User: The target is a putative glycoside hydrolase family 2 protein: MAHILPHWTWPDRVGEVTPVHVFSAADEAELFVNGESAGRQQREESNYRFRWDDVTYAPGELRVVAYKDGEEWATETVKTAGAAAALTATPDRDTLAADGQDLSFVTVAVVDADGNPVPEASDAVTFSVRGPADIVATDNGDPADFVEFPSLTRDAFSGLALAVVRTRAGAAGEIIVSAAAEGLEGARVTLLAS

The starting design is a 79-residue minibinder: MEELEKYIREAERNRIYTMDPAGQLNIQAEPYLSKEDMKVLNEYLIKMLEEDDPSKKRELAKEMIQYLKERLREIKANQ

Folding the sequences together gives this model.
């Protein structure tokens, strides 16, 4: 596996030096900036971060090829996003106990027409749920501290928003979690309480 | 240090279980931590990267953030 940081959507940074980091357990990594090699590096033992400090930003694509024992082991790509066009929704768990306490964390991402994340998006996202569950919090990863009056609408932060969905005791069935934002194609995800 | 504390607050509020905020924490923490402390953070990052279960990834991120906060607290106490 390999993970590229930062995202690659910086409309105000064209021509500016924008360092690129790659996190991986691979032995070597080669970074390609818009198809042109920025160099191949070896990692230090117990240091899982590769760095290209001199990359000049231009819109397009970052691609890394990671090698282990001289063999290609993983690849990763990050692209410059276009305009926000849709939402995607991803639960951390899609099967829950119908006990009134079990939770799923549903993450919504703002994406462009090609499905690329829009990392600076702040669109207002409205969540809803159908079935034997309730949305008990938005924009918070700790449901134990968020048991009061949660908003069903949350502005995306860095292109993301979160809803915490809780089952109802003794109520099994299909749960449909939906997310909507003005001007964007909505998203839904199906969970199961059993 | 102020910028690092900002990233810690953001990671705790919104996205402590994804690779982007976790990687940002590692990058921002490096100037303030020892090589030994950074090895611990790097171990958490790789465990998170290799973890397919989002709930376990979230637990790893919380542990990493707690470790970082404890180390910063100790560093501030020695200033």

How does it sit on the target?

Model: Its second helix lies against the target's strands: Met19 and Asp20 meet target His3, Ile27 rests on target His21 and Phe23, and Glu30 pairs with target Arg49. The third helix reaches target Phe23 and Tyr48, and the fourth touches target Asp92 and Phe105. All structures and outcomes here are computed predictions, with no confirmation by experiment.

User: The first mutant combines D20L, L49I and S55D. Binder Asp20 hydrogen-bonds to target His3, Leu49 touches target Met1 and Ala2, and Ser55 grazes target Asp92 and Arg93. How is the predicted favourability of binding affected?

Model: It goes down sharply. No reliable pose emerges. Leucine cannot keep Asp20's hydrogen bond, which may matter, but any of the substitutions could contribute.

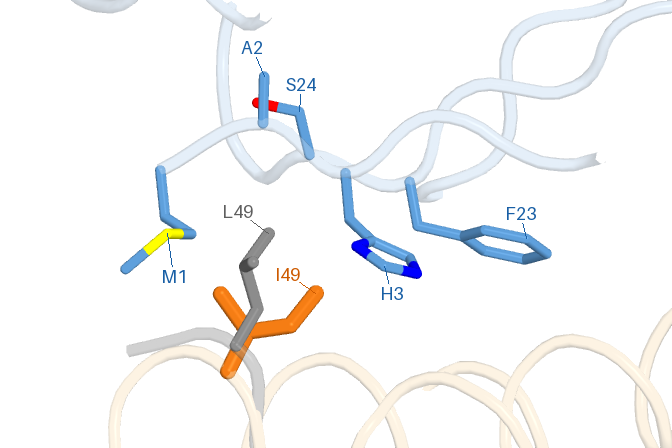
L49I is shown with the old side chain gray, the new one orange and target residues, including Met1, His3 and Phe23, blue. These views use one predicted model apiece and draw its polar contacts as dashes; the discussion ignores those that don't recur across predictions.

User: Binder Ile16, in a loop, has no steady contact; in the second helix, Met19 touches target His3 and Gly23 skims target Leu5 and Phe23. Is combining I16A, M19F and G23M expected to improve binding, or is it a liability?

Model: It's a severe predicted liability. The binder cannot be placed with confidence. Methionine may crowd the space glycine leaves, though the effects cannot be separated here.

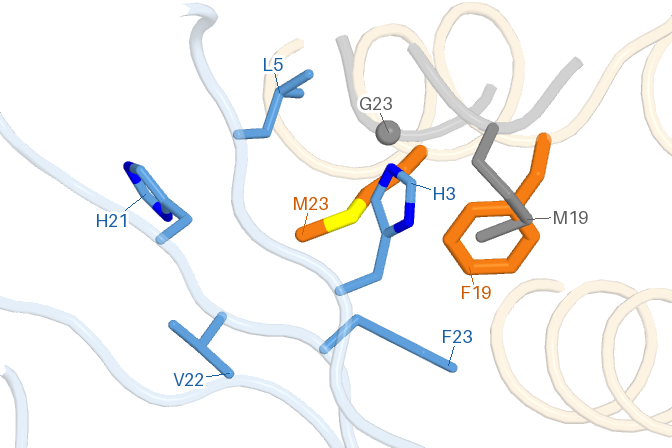
G23M and M19F appear beside target His3, Leu5 and Phe23.

User: Asn26, in the binder's second helix, has no lasting partner. Does N26D sacrifice predicted binding strength?

Model: No, predicted strength improves, and N26D is carried forward. Asp26 lies against target Phe23 and forms a salt bridge with target Arg49. Aspartate is about the size of asparagine, so the gain probably comes from placing a negative charge beside the arginine.

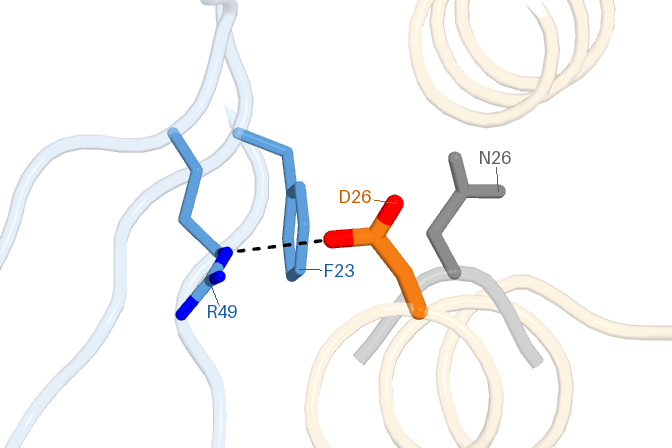
N26D is shown with target Phe23 and Arg49.

User: Next come N14S, D26Q and I27T. Binder Asn14 brushes target Asp139, Asp26 has that salt bridge, and Ile27 contacts target His21, Phe23 and Arg49. Is this mutant modelled as stronger or weaker than the best design so far?

Model: Much weaker in the prediction, with no dependable pose. Losing both the charge at 26 and some nonpolar bulk at 27 plausibly undermines the second helix's hold.

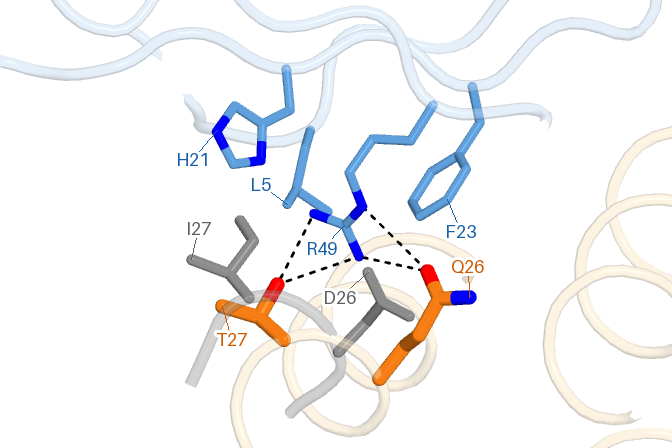
I27T and D26Q appear with target His21, Phe23 and Arg49.

User: Which direction does computed affinity move with I27N alone, replacing that same isoleucine?

Model: Steeply downward, as computed. Asn27 hydrogen-bonds to target His21 and Arg49 but leaves target Phe23, and binder Asp20 loses target Leu5. The new hydrogen bonds apparently cannot replace nonpolar packing against the aromatic rings, perhaps because an amide must shed water to make them.

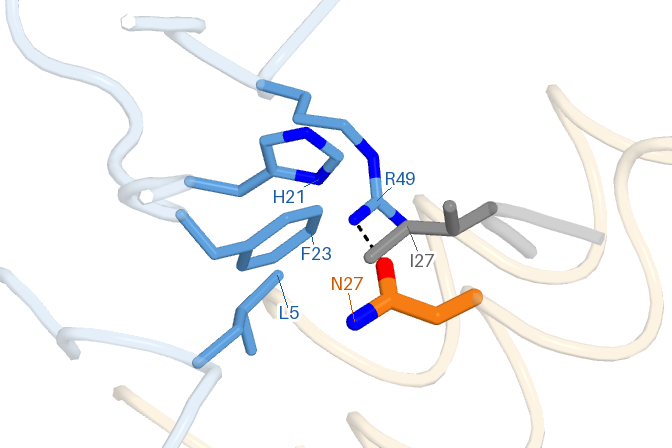
I27N is drawn among target Leu5, His21, Phe23 and Arg49.

User: Binder Met19 and Asp20 both meet target His3, while Arg58, in the fourth helix, currently has no steady partner. What do M19E, D20N and R58F do to the predicted favourability of binding?

Model: Predicted favourability falls. Glu19 still touches target His3, Asn20 keeps the hydrogen bond, and Phe58 finds no partner. Binder Ile27 loses target Arg49, among other changes. Moving the negative charge from 20 to 19 may suit this patch poorly, but no substitution is isolated.

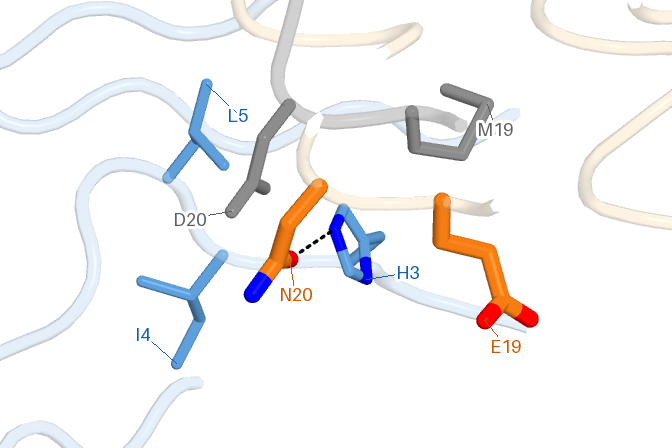
D20N and M19E are shown near target His3, Ile4 and Leu5.

User: M19T and D20Y change that pair again, alongside I46D in the third helix, where Ile46 touches target Ser24, Ala25 and Tyr48. Is this a predicted improvement or a liability?

Model: A major liability, by the prediction, leaving no trustworthy pose. A bulky ring at 20 and a charge on a packing surface at 46 are both plausible causes.

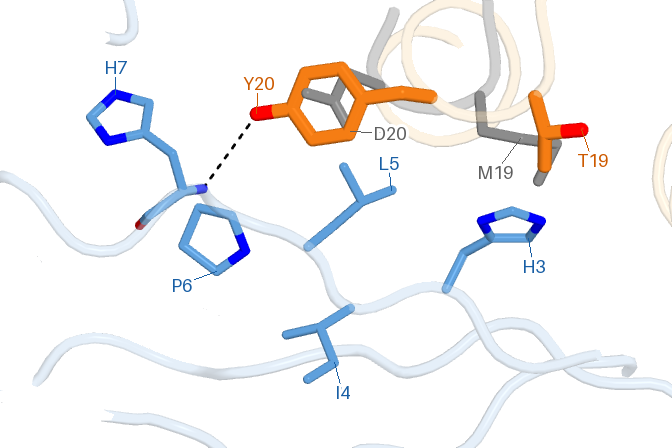
D20Y and M19T appear along the target stretch from His3 to His7.

User: Binder Asp20 bonds to target His3, Gly23 skims target Leu5 and Phe23, and Glu30 now pairs with target Arg49 and Arg51. Do D20N, G23V and E30Q sacrifice modelled strength?

Model: Yes, a great deal of modelled strength is lost, and the binder's placement becomes uncertain. Two acids are neutralised and a branched side chain enters close quarters, so both lost attraction and crowding could contribute.

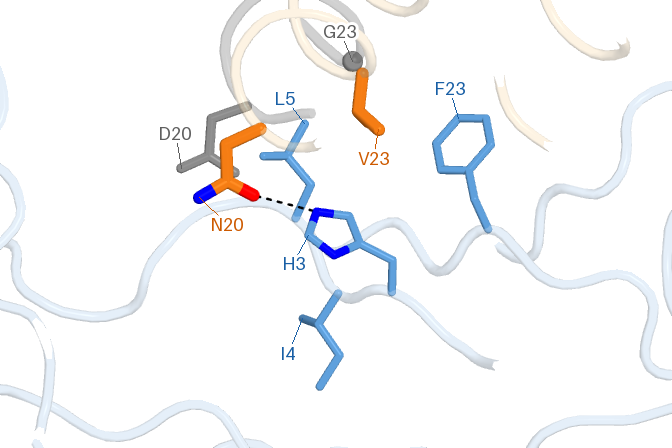
D20N and G23V are drawn with target His3, Leu5 and Phe23.

User: Asp52, in a binder loop, only grazes target Met1. Is the D52K mutant predicted to bind more strongly or more weakly than the best design so far?

Model: More weakly, as predicted. Lys52 has no steady contact and the pose shifts, separating binder Asp20 from target Leu5 and binder Ile27 from target Arg49. The charge reversal may act indirectly; the local contacts do not explain it.

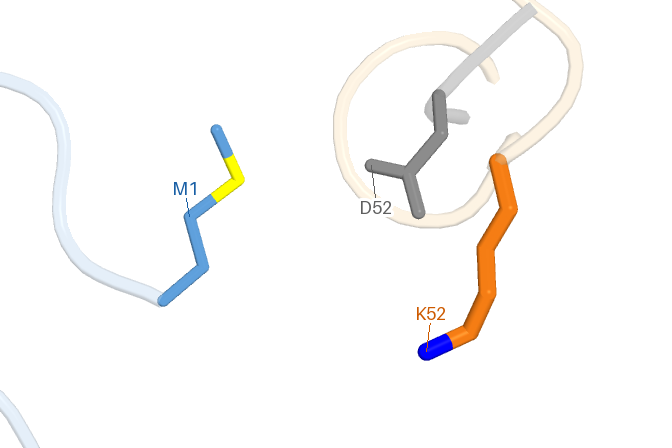
D52K is shown with target Met1.

User: Binder Met19 rests on target His3. Which way does predicted affinity move with M19F alone?

Model: Upward in the prediction, so M19F joins N26D in the best design so far. Phe19 touches both His3 and Phe23 of the target. Binder Leu49 now reaches those residues too, and binder Arg15 gains a salt bridge to target Asp139. The broad ring probably fills this aromatic patch better than methionine. That suggests the earlier loss with M19F involves its companions, I16A and G23M.

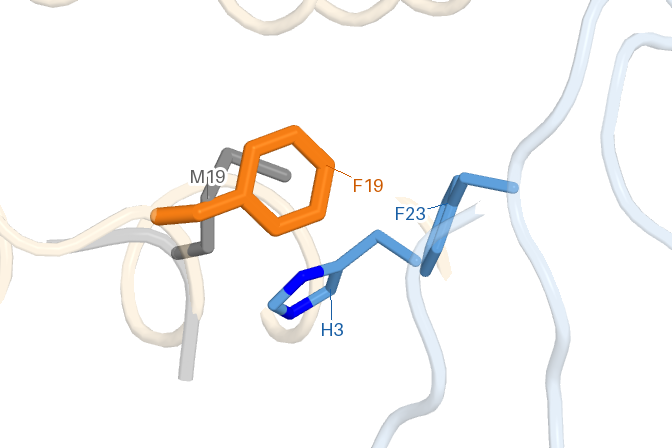
M19F appears beside target His3 and Phe23.

User: Binder Gly23 makes only glancing contact with target Leu5 and Phe23. How does G23A affect the computed favourability of binding?

Model: Computed favourability drops. Ala23 settles on target Phe23, but binder Asp26 loses that ring and binder Glu30 loses its salt bridge to target Arg51. Alanine generally favours helices, yet in this setting even a methyl group may displace neighbouring contacts.

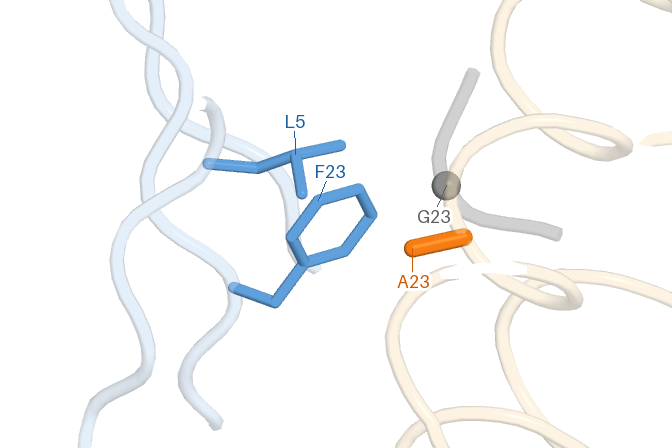
G23A is drawn with target Leu5 and Phe23.

User: Binder Asp26 meets target Phe23 and Arg49, Ile46 meets target Ser24 and Tyr48, and Leu49 meets target His3 and Phe23. Are D26Y, I46E and L49A together expected to help or hurt binding?

Model: They are expected to hurt. In a shifted pose, Tyr26 keeps target Phe23 without the salt bridge, Glu46 keeps only target Tyr48, and Ala49 touches target Met1 and Tyr48. The missing charge pair and reduced nonpolar bulk may share the blame.

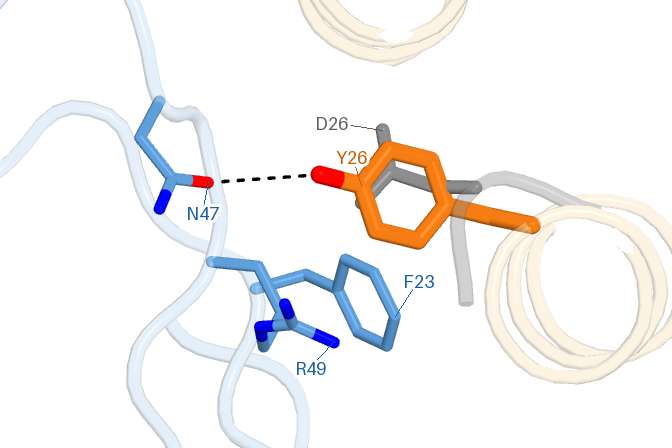
D26Y is shown with target Phe23, Asn47 and Arg49.

User: Binder Asp20 hydrogen-bonds to target His3 and leans on target Leu5. Does D20L by itself sacrifice predicted strength?

Model: Yes, predicted strength falls sharply. Leu20 keeps the contact with target Leu5 but loses the hydrogen bond. Other contacts are unchanged, which points to that polar interaction as important.

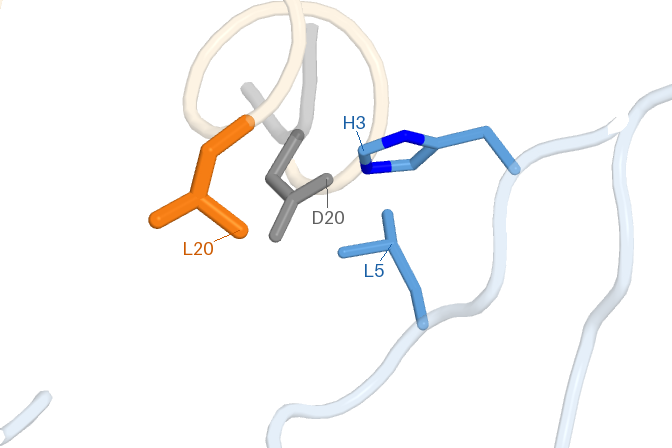
D20L appears with target His3 and Leu5.

User: D20S puts a small polar residue in place of the same aspartate. Is it modelled as stronger or weaker than the best design so far?

Model: Far weaker, as modelled. Ser20 makes no bond to target His3 and scarcely reaches target Leu5, and the pose shifts. Polarity alone seems insufficient, since serine lacks aspartate's reach and charge.

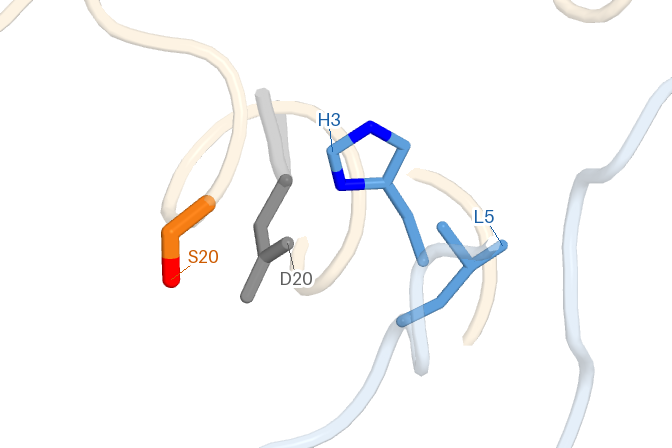
D20S is drawn beside target His3 and Leu5.

User: Arg13, in the binder's first helix, lies against target Pro143. Where does computed affinity go with R13G?

Model: Computed affinity moves far downward. Gly13 has no steady contact, and the salt bridge between binder Arg15 and target Asp139 disappears. Glycine removes the packing surface and may also loosen the helix that positions the following loop.

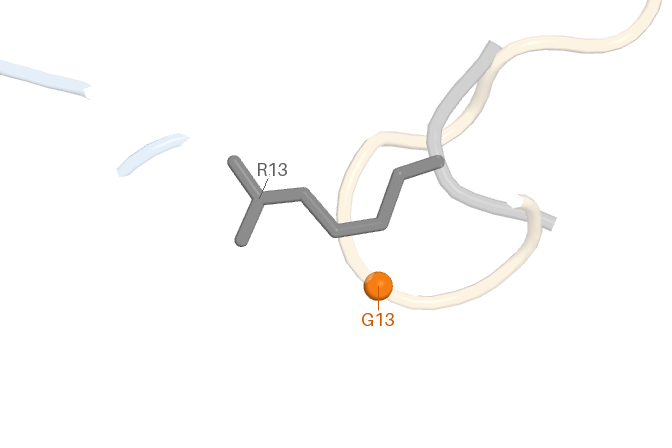
R13G is shown with the old binder laid onto the new pose and no target residue near enough to draw.

User: Glu43, in the binder's third helix, brushes target Tyr48. How does predicted favourability respond to E43W?

Model: It declines in the prediction. Trp43 still only brushes target Tyr48, while binder Ile16 loses target Leu162 and other distant contacts appear. The large ring gains no local packing, and the contacts offer no clear cause for the loss.

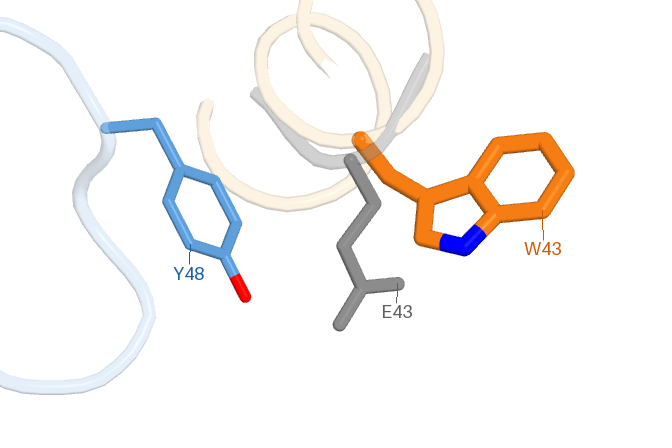
E43W appears with target Tyr48.

User: Is G23Y, at the binder glycine skimming target Leu5 and Phe23, a predicted improvement or a liability?

Model: It's a large predicted liability. Tyr23 contacts target His3, Leu5 and Phe23, and target Asp139 switches its salt bridge from binder Arg15 to Arg13. Touching more residues need not mean fitting better: the ring probably keeps the helix from seating closely.

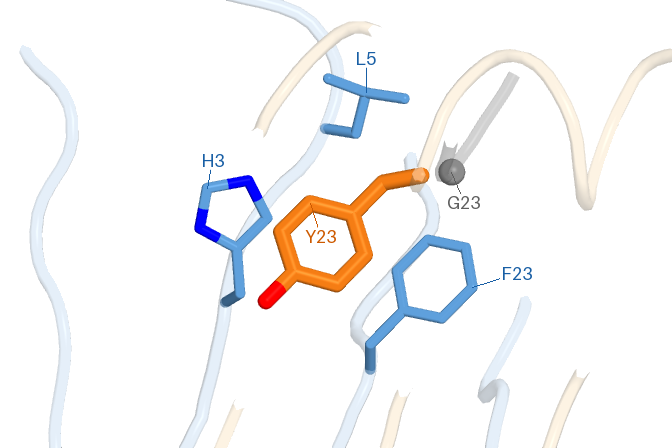
G23Y is drawn among target His3, Leu5 and Phe23.

User: Binder Tyr7, in the first helix, and Asp53, in a loop, lack steady contacts, while Gly23 lies just by target Leu5 and Phe23. Do Y7L, G23A and D53S sacrifice expected strength?

Model: No, expected strength improves, and all three are kept. Leu7 has no steady contact, Ala23 rests on target Phe23, and Ser53 hydrogen-bonds to target Asp92. Binder Tyr17 and Pro54 gain contacts as Ile16 loses its own. Replacing an acid near target Asp92 may relieve repulsion. Since G23A alone is unfavourable, one or both companions probably make the difference, though neither is isolated.

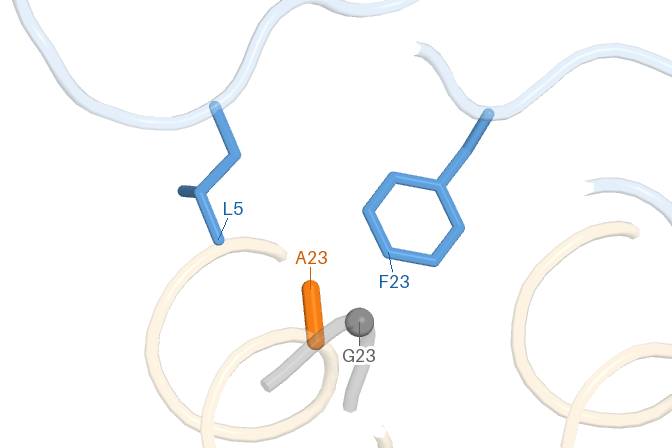
G23A is shown next to target Leu5 and Phe23.

User: Which design is best overall?

Model: The one carrying Y7L, M19F, G23A, N26D and D53S, which has a confidently modelled interface and is predicted to bind far better than the start: MEELEKLIREAERNRIYTFDPAAQLDIQAEPYLSKEDMKVLNEYLIKMLEEDSPSKKRELAKEMIQYLKERLREIKANQ

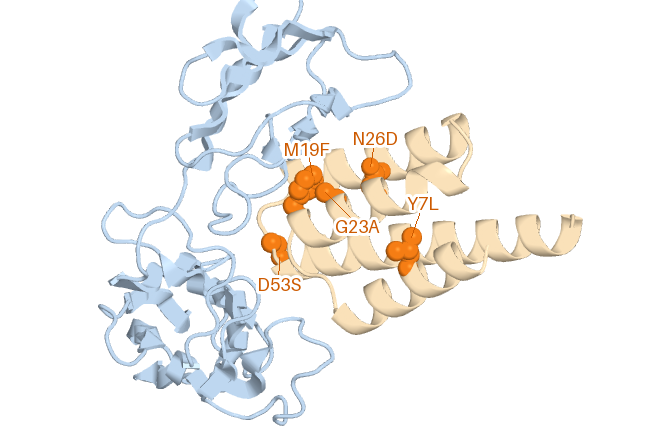
The whole final complex shows the target pale blue, the binder pale orange and the side chains that differ from the start as orange spheres.

User: What does this target want from a binder?

Model: The predictions favour a second helix that combines nonpolar packing with well-placed acids. Binder position 19 prefers phenylalanine against target His3 and Phe23, and 27 suits a nonpolar side chain such as isoleucine against target His21 and Phe23. Aspartate at 20 bonds to target His3, while acids at 26 and 30 pair with target Arg49.

Around that core, they favour keeping binder Arg13 against target Pro143. Nonpolar residues at binder positions 46 and 49 and serine at 53, beside target Asp92, also look suitable, though that evidence comes from combined substitutions. Binder position 23 is best kept small, with alanine favoured only in combination.

The predictions argue against bulk at binder position 23, replacing Asp20, a polar residue at 27, glycine at 13, tryptophan at 43 and lysine at 52.